# Nanobody variants against a Streptomyces acyl carrier protein

The target is an acyl carrier protein from Streptomyces.

Target sequence: MTEQGITEQGVTDVLEQLLIAHSPELRDGSASVSPQARLVDLGIDSLELLSLAADIEDAFRIDIDDSDLDTAKTVADLARIVDAASGTGPA

Starting nanobody, numbered sequentially along the chain: QLQLVESGGGLVQAGGSLRLSCTASGSTAVMGWFRQGPGKEREFVAVVGWSGSITYYVDSVKGRFTISRDNAKNTLYLQMNSLKSEDTAVYYCAAKDASDRTRRYWGKGTRVTVSS

Computed backbone of the complex, before any changes:
Amino acid sequence: MTEQGITEQGVTDVLEQLLIAHSPELRDGSASVSPQARLVDLGIDSLELLSLAADIEDAFRIDIDDSDLDTAKTVADLARIVDAASGTGPA
Amino acid sequence: QLQLVESGGGLVQAGGSLRLSCTASGSTAVMGWFRQGPGKEREFVAVVGWSGSITYYVDSVKGRFTISRDNAKNTLYLQMNSLKSEDTAVYYCAAKDASDRTRRYWGKGTRVTVSS
Repeated sequence: MTEQGITEQGVTDVLEQLLIAHSPELRDGSASVSPQARLVDLGIDSLELLSLAADIEDAFRIDIDDSDLDTAKTVADLARIVDAASGTGPA
Repeated sequence: QLQLVESGGGLVQAGGSLRLSCTASGSTAVMGWFRQGPGKEREFVAVVGWSGSITYYVDSVKGRFTISRDNAKNTLYLQMNSLKSEDTAVYYCAAKDASDRTRRYWGKGTRVTVSS
């Protein structure tokens, strides 16, 4: 089982755009968006994550629980949190 | 350009307390503290959201450090209690501009030395 196949459906164009806006590594091409990518390796530490989460809440019109955010380590984790909170259902 | 100025660092005995301050030249969104010990990479310490109600801390400081902010003064605080030698570092203020949450600014740092 590969992590790539599990998380493809959870990453949206909007989430990817927000990740790029908050990640110098994605902007300069030294990294790419993948489900397995760790947020810290994208330059998204806890300060950036809290800031990114505020942009996600605005963009998707959702509230993200602090406990969910504290456990988020990868892009896939963020995508699952957004999907669960947004109630958008299957793509 | 958002400017951040830290103060309050100094020499303190283990078990002691210090309060760091960081004044921003303008309105900020998220603010936080980072630190860099000798020969180490800069590491996250604590962050607070704009309202002051959402906070995160690195595990090693939980229960000992308290982050807070005063938006009327554009000032971030870090109350450091029960200080340990491992807390010795240059402490840096970081903040996001209120109008652009994708841009982070850094202060020049304030040094904290904890003696045994």

Every structure and outcome here is a computed view of the interface, and none is a laboratory measurement.

## 1. Y56W

Binder Tyr56 hydrogen-bonds to the backbone of target Asp66 and rests against Leu69 and Asp70. Is it correct to say that the Y56W variant is predicted to outperform the starting sequence in binding?

Result: Correct; it is predicted to bind better, and it becomes the parent sequence. Trp56 loses the hydrogen bond but keeps target Leu69 and Asp70 and adds Ser46, Leu49 and Leu50. Covering more of this leucine-rich patch probably outweighs the lost bond.

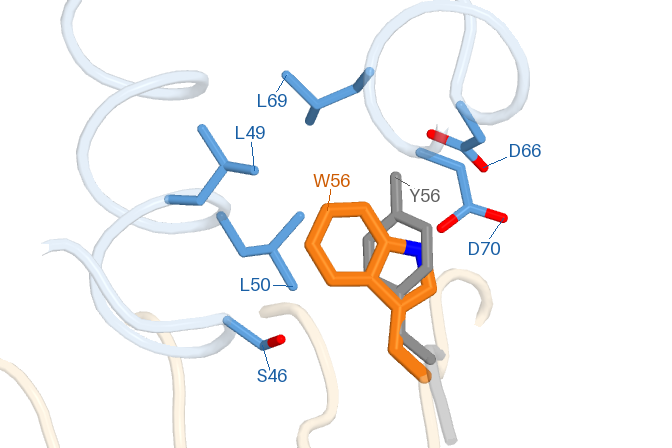
Y56W, with the old side chain in gray, the new one in orange, and target Ser46, Leu49, Leu50, Asp66, Leu69 and Asp70 in blue. Dashes in these pictures mark polar contacts in a single prediction; the text counts only contacts that most of the models share.

## 2. I54Y/R101L

Binder Ile54 lies against target Leu50 and Asp66. Binder Arg101 forms salt bridges with target Asp55 and Asp58, touches Ala54, and hydrogen-bonds to Ser51 through its backbone. Does I54Y/R101L tend to improve or spoil predicted binding?

Result: It spoils predicted binding badly, leaving no reliable placement on the target. Leucine cannot form salt bridges, and tyrosine may crowd its site, but the two effects cannot be separated.

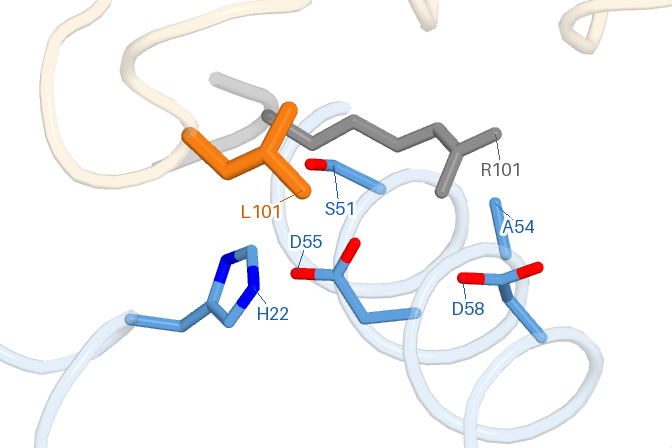
R101L beside target Ser51, Ala54, Asp55 and Asp58.

## 3. T102S/R104S

Binder Thr102 touches target Ala21 and His22, while binder Arg104 pairs with target Asp45 and Glu48 and leans on Leu47. Is T102S/R104S expected to be a stronger binder than the parent sequence?

Result: No, it is expected to be far weaker, and the modelled complex is uncertain. Two serines offer less surface and no positive charge for the acidic pair, and either loss could contribute.

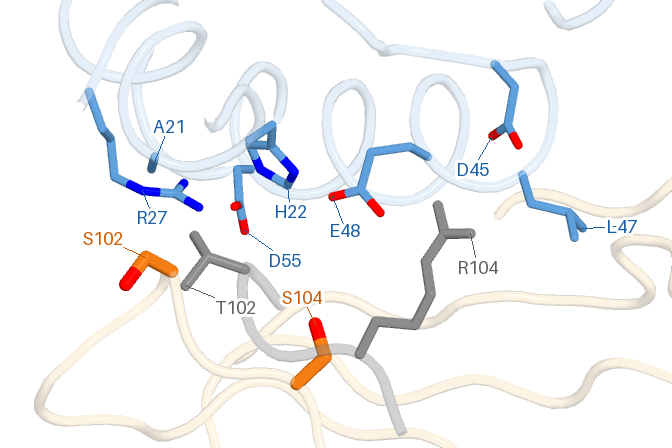
T102S/R104S near target Ala21, His22, Asp45, Leu47 and Glu48.

## 4. V30G/A94P

Binder Val30 sits against the target helix at Leu47, Leu50 and Ser51, and binder Ala94 only grazes Leu47. Is it correct to say that V30G/A94P outperforms the parent sequence in modelled binding?

Result: Incorrect; it is predicted to underperform by a wide margin, with no dependable binding position. Glycine removes a nonpolar side chain and proline may distort the nanobody's strand, so both are plausible causes.

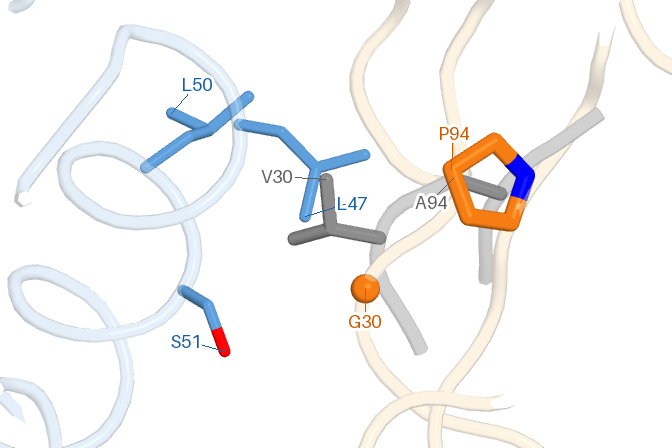
V30G/A94P laid onto the earlier design's pose, with target Leu47, Leu50 and Ser51.

## 5. W56Y/R104I

Binder Trp56 covers the target patch around Leu49, Leu50 and Leu69, and binder Arg104 bridges to target Asp45 and Glu48. Would you expect W56Y/R104I to improve or spoil binding?

Result: It is predicted to spoil binding severely, and no clear interface emerges. The starting nanobody has a defined interface with Tyr56 and differs from this variant only at position 104. That suggests the loss of Arg104 and its salt bridges adds to the cost of giving up tryptophan.

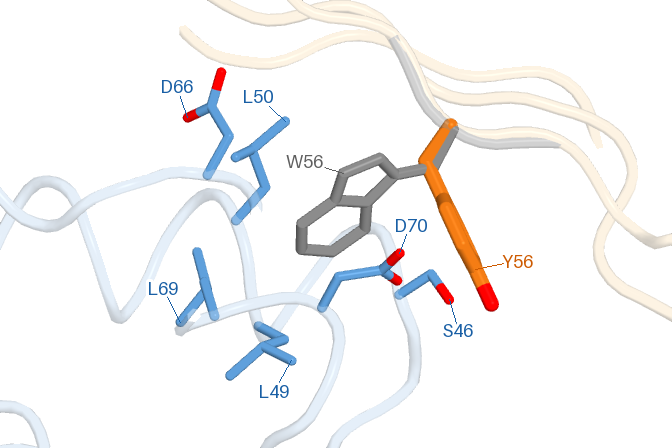
W56Y laid onto the earlier design's pose, with target Leu49, Leu50, Asp66 and Leu69.

## 6. G49F/R101S

Binder Gly49 makes marginal contact with target Leu50, and binder Arg101 pairs with target Asp55 and Asp58. Is G49F/R101S a stronger predicted binder than the parent sequence?

Result: No, it is predicted to be much weaker, and its position on the target is unresolved. A phenyl ring may not fit where glycine sits, and serine gives up the salt bridges. Neither substitution is tested alone.

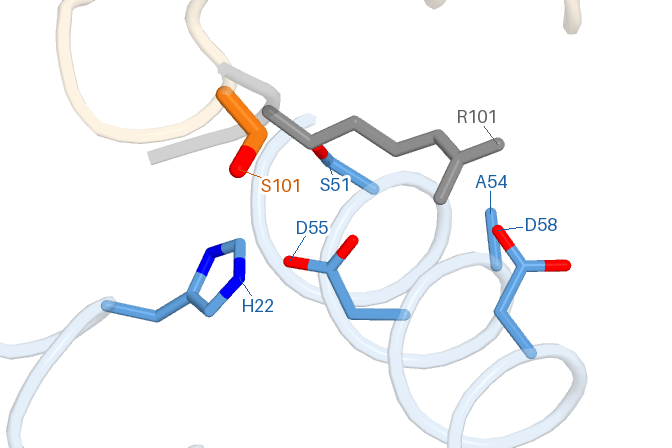
R101S laid onto the earlier design's pose, with target Ser51, Ala54, Asp55 and Asp58.

## 7. I54T

Binder Ile54 touches both the nonpolar Leu50 and the acidic Asp66 of the target. Is it correct to say that I54T is predicted to outperform the parent sequence?

Result: Correct; predicted binding improves, and I54T joins Y56W in the parent sequence. Thr54 keeps both contacts and adds a hydrogen bond to target Asp66. Threonine seems to suit this mixed site because it offers a methyl group for packing and a hydroxyl for a polar partner.

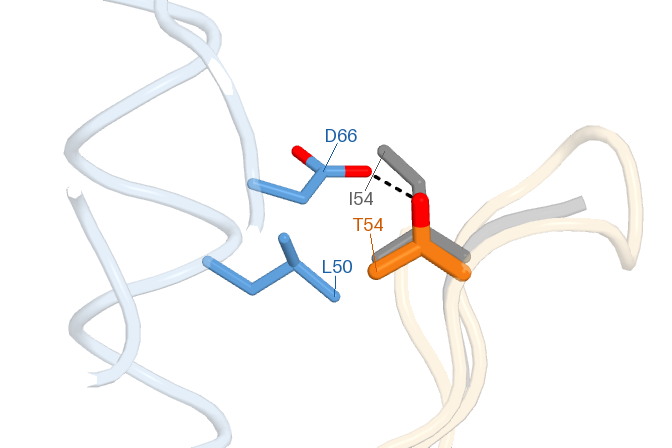
I54T beside target Leu50 and Asp66.

## 8. W56L

Binder Trp56 spans target Ser46, Leu49, Leu50, Leu69 and Asp70. Can you tell whether W56L tends to improve or spoil modelled binding?

Result: It spoils modelled binding greatly. Leu56 keeps target Leu50, Leu69 and Asp70 but no longer reaches Ser46 or Leu49. Elsewhere, binder Arg101 loses its hold on target Ser51 and Ala54, and binder Thr102 leaves target Ala21. A new salt bridge from binder Lys62 to target Asp70 does not compensate. The site appears to need the breadth of tryptophan, which may also help seat the whole nanobody.

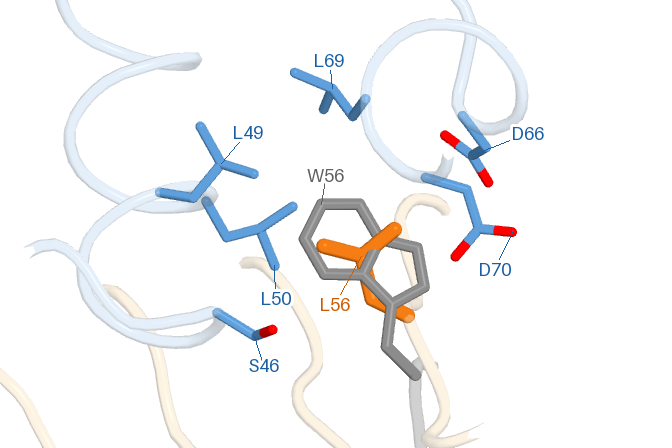
W56L among target Ser46, Leu49, Leu50, Leu69 and Asp70.

## 9. M31E

Binder Met31 only brushes target Leu47. Is the M31E variant expected to bind more strongly than the parent sequence?

Result: No, predicted binding is far weaker, and no trustworthy complex forms. So slight a contact does not explain the drop. Glutamate may disturb the nanobody's own packing, or its charge may be unwelcome near an acidic target surface.

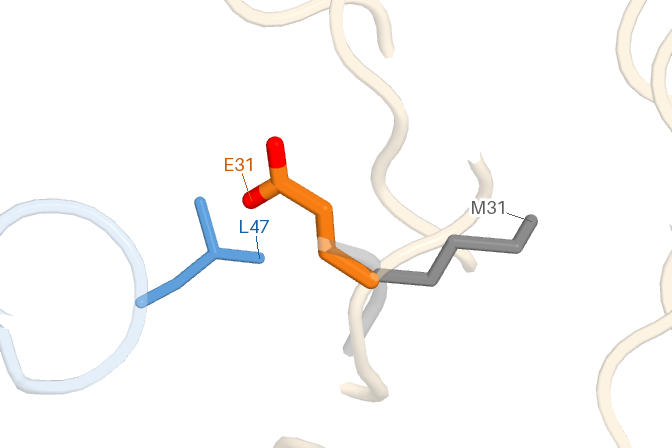
M31E laid onto the earlier design's pose, with target Leu47.

## 10. T102F/R104V

Binder Thr102 meets target Ala21 and His22, and binder Arg104 engages target Asp45, Leu47 and Glu48. Is it correct to say that T102F/R104V outperforms the parent sequence in predicted binding?

Result: Incorrect; predicted binding falls sharply, with no settled arrangement on the target. Serine, isoleucine and valine at position 104 all accompany large losses, which suggests that the arginine matters. Each comes with a second substitution, however, and here the bulk of Phe102 may share the blame.

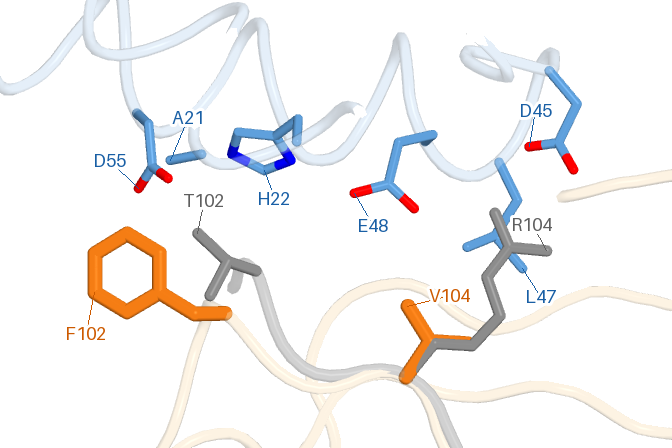
T102F/R104V laid onto the earlier design's pose, with target Ala21, His22, Asp45, Leu47 and Glu48.

## 11. K96H/S99A

Binder Lys96 lies against target Leu47 and Ser51 and forms a salt bridge with Glu48. Binder Ser99 has no consistent target contact. Does K96H/S99A tend to improve or spoil predicted binding?

Result: It improves predicted binding, and both substitutions enter the parent sequence. His96 gives up the salt bridge, fits against target Leu47, Glu48 and Ser51, and hydrogen-bonds to Ser51. Binder Ala99 still has no lasting contact. The fit of the histidine ring is a plausible explanation, but alanine could influence the loop's shape, so the gain belongs to the pair.

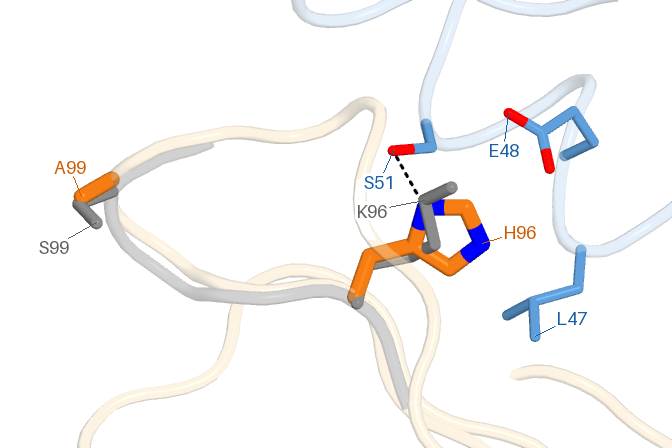
K96H/S99A with target Leu47, Glu48 and Ser51.

## 12. A94I

Binder Ala94 just reaches target Leu47. Is A94I a stronger predicted binder than the parent sequence?

Result: No, it is predicted to be much weaker. Ile94 makes fuller contact with target Leu47, so the contacts do not explain the loss. A branched side chain may strain a space suited to a methyl group.

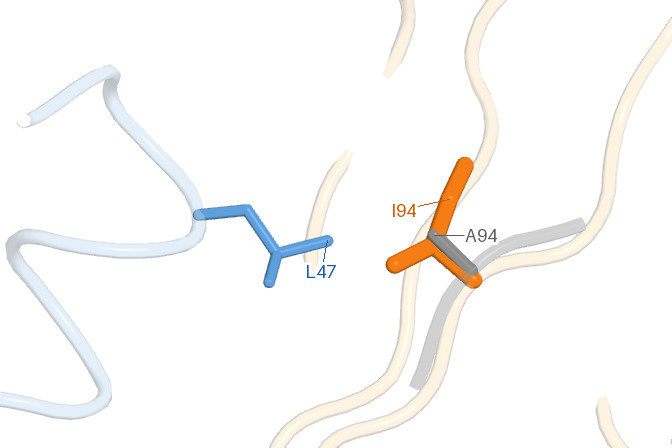
A94I beside target Leu47.

## 13. A94Y

The parent sequence retains Ala94, with its light touch on target Leu47. Is it correct to say that A94Y is predicted to outperform it?

Result: Incorrect; it is predicted to bind far worse, and it cannot be placed reliably. As with isoleucine, crowding is a likely cause, either against the target or within the nanobody.

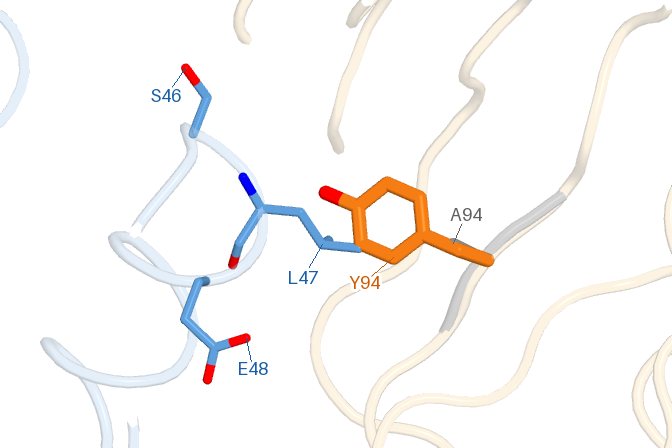
A94Y laid onto the earlier design's pose, with target Ser46, Leu47 and Glu48.

## 14. V30Y

Binder Val30 contacts target Leu47, Leu50 and Ser51. Would you expect V30Y to improve or spoil binding?

Result: It is predicted to spoil binding, though less severely than the substitutions at position 94. Tyr30 keeps target Leu50 and Ser51 but loses Leu47, while binder His96 gains a hydrogen bond to target Glu48. Compact valine probably fits this stretch of helix better than a long aromatic side chain does.

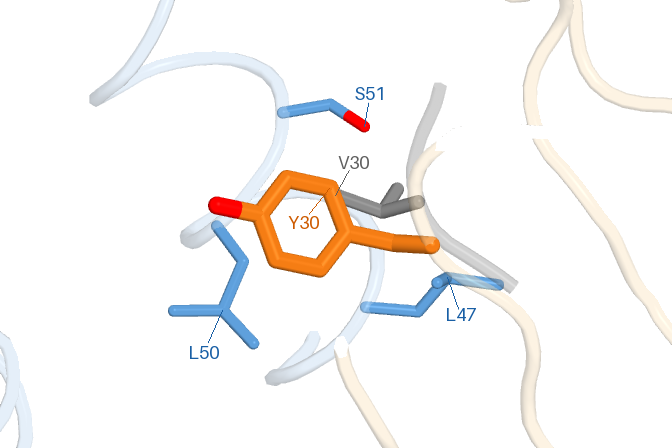
V30Y against target Leu47, Leu50 and Ser51.

## 15. R101E

Binder Arg101 forms salt bridges with target Asp55 and Asp58 and also contacts Ser51 and Ala54. Is R101E expected to be a stronger binder than the parent sequence?

Result: No, it is expected to be far weaker. Glu101 puts a negative charge close to target Asp55, probably turning attraction into repulsion. This single substitution supports what the pairs containing R101L and R101S only suggest: the site favors a positive charge.

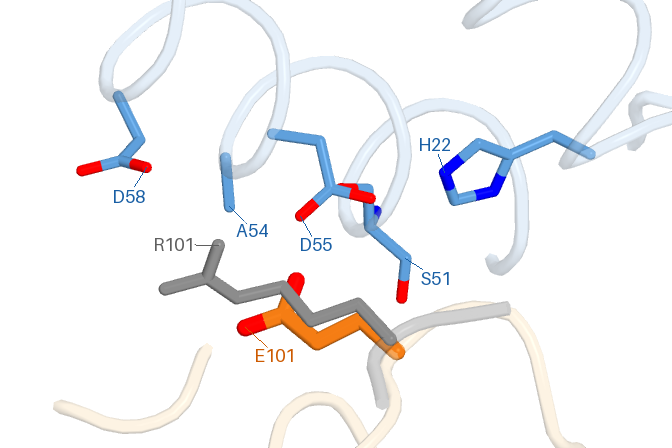
R101E near target Ser51, Ala54, Asp55 and Asp58.

## 16. A94W

Binder Ala94 sits at the fringe of contact with target Leu47. Is it correct to say that A94W outperforms the parent sequence in modelled binding?

Result: Incorrect; modelled binding is much worse, with no convincing position on the target. Proline, isoleucine, tyrosine and tryptophan are all larger than alanine, and every variant carrying one here fares badly, which is consistent with limited room.

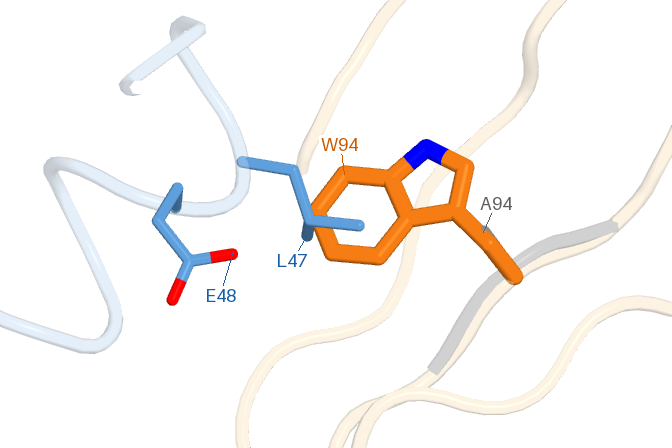
A94W laid onto the earlier design's pose, with target Leu47 and Glu48.

## What this target wants from a binder

The best design of the series carries I54T/Y56W/K96H/S99A. It is predicted to bind far better than the starting nanobody, and its interface is modelled with confidence.

Final sequence: QLQLVESGGGLVQAGGSLRLSCTASGSTAVMGWFRQGPGKEREFVAVVGWSGSTTWYVDSVKGRFTISRDNAKNTLYLQMNSLKSEDTAVYYCAAHDAADRTRRYWGKGTRVTVSS

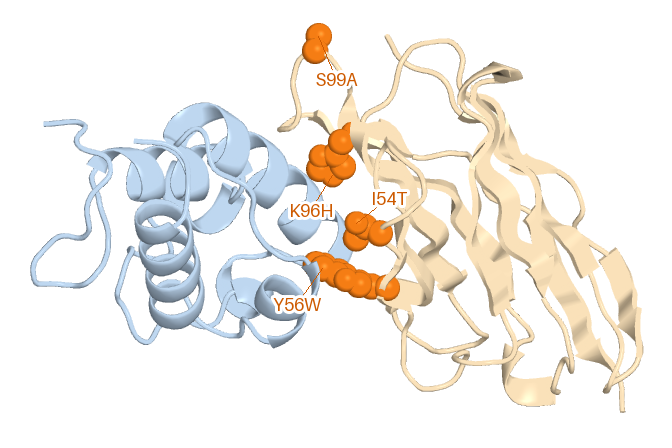
The whole final complex, with the target in pale blue, the binder in pale orange, and side chains that differ from the start as orange spheres.

The predictions favor close nonpolar coverage of the target's leucines. Binder Val30 and Val47 meet target Leu47 and Leu50, and the broad ring of binder Trp56 covers target Leu49, Leu50 and Leu69 better than tyrosine or leucine does. Binder Phe34 contacts target Asp45 and Leu47, and binder Phe44 contacts target Ser46. Binder positions 34, 44 and 47 are never varied, so their preferences remain untested.

Around this patch, the predictions favor positive charges and hydrogen-bonding groups. Binder Arg101 pairs with target Asp55 and Asp58, and binder Arg104 with target Asp45 and Glu48, while binder Thr102 rests on target Ala21 and His22. A small polar threonine at binder position 54 suits target Asp66. Binder His96, favored together with Ala99, hydrogen-bonds to target Ser51.

The predictions argue against enlarging binder Ala94, shrinking Trp56, replacing Val30 with tyrosine, or placing glutamate at position 31 or 101. They also disfavor every variant that gives up either interface arginine, although most of those variants carry a second substitution.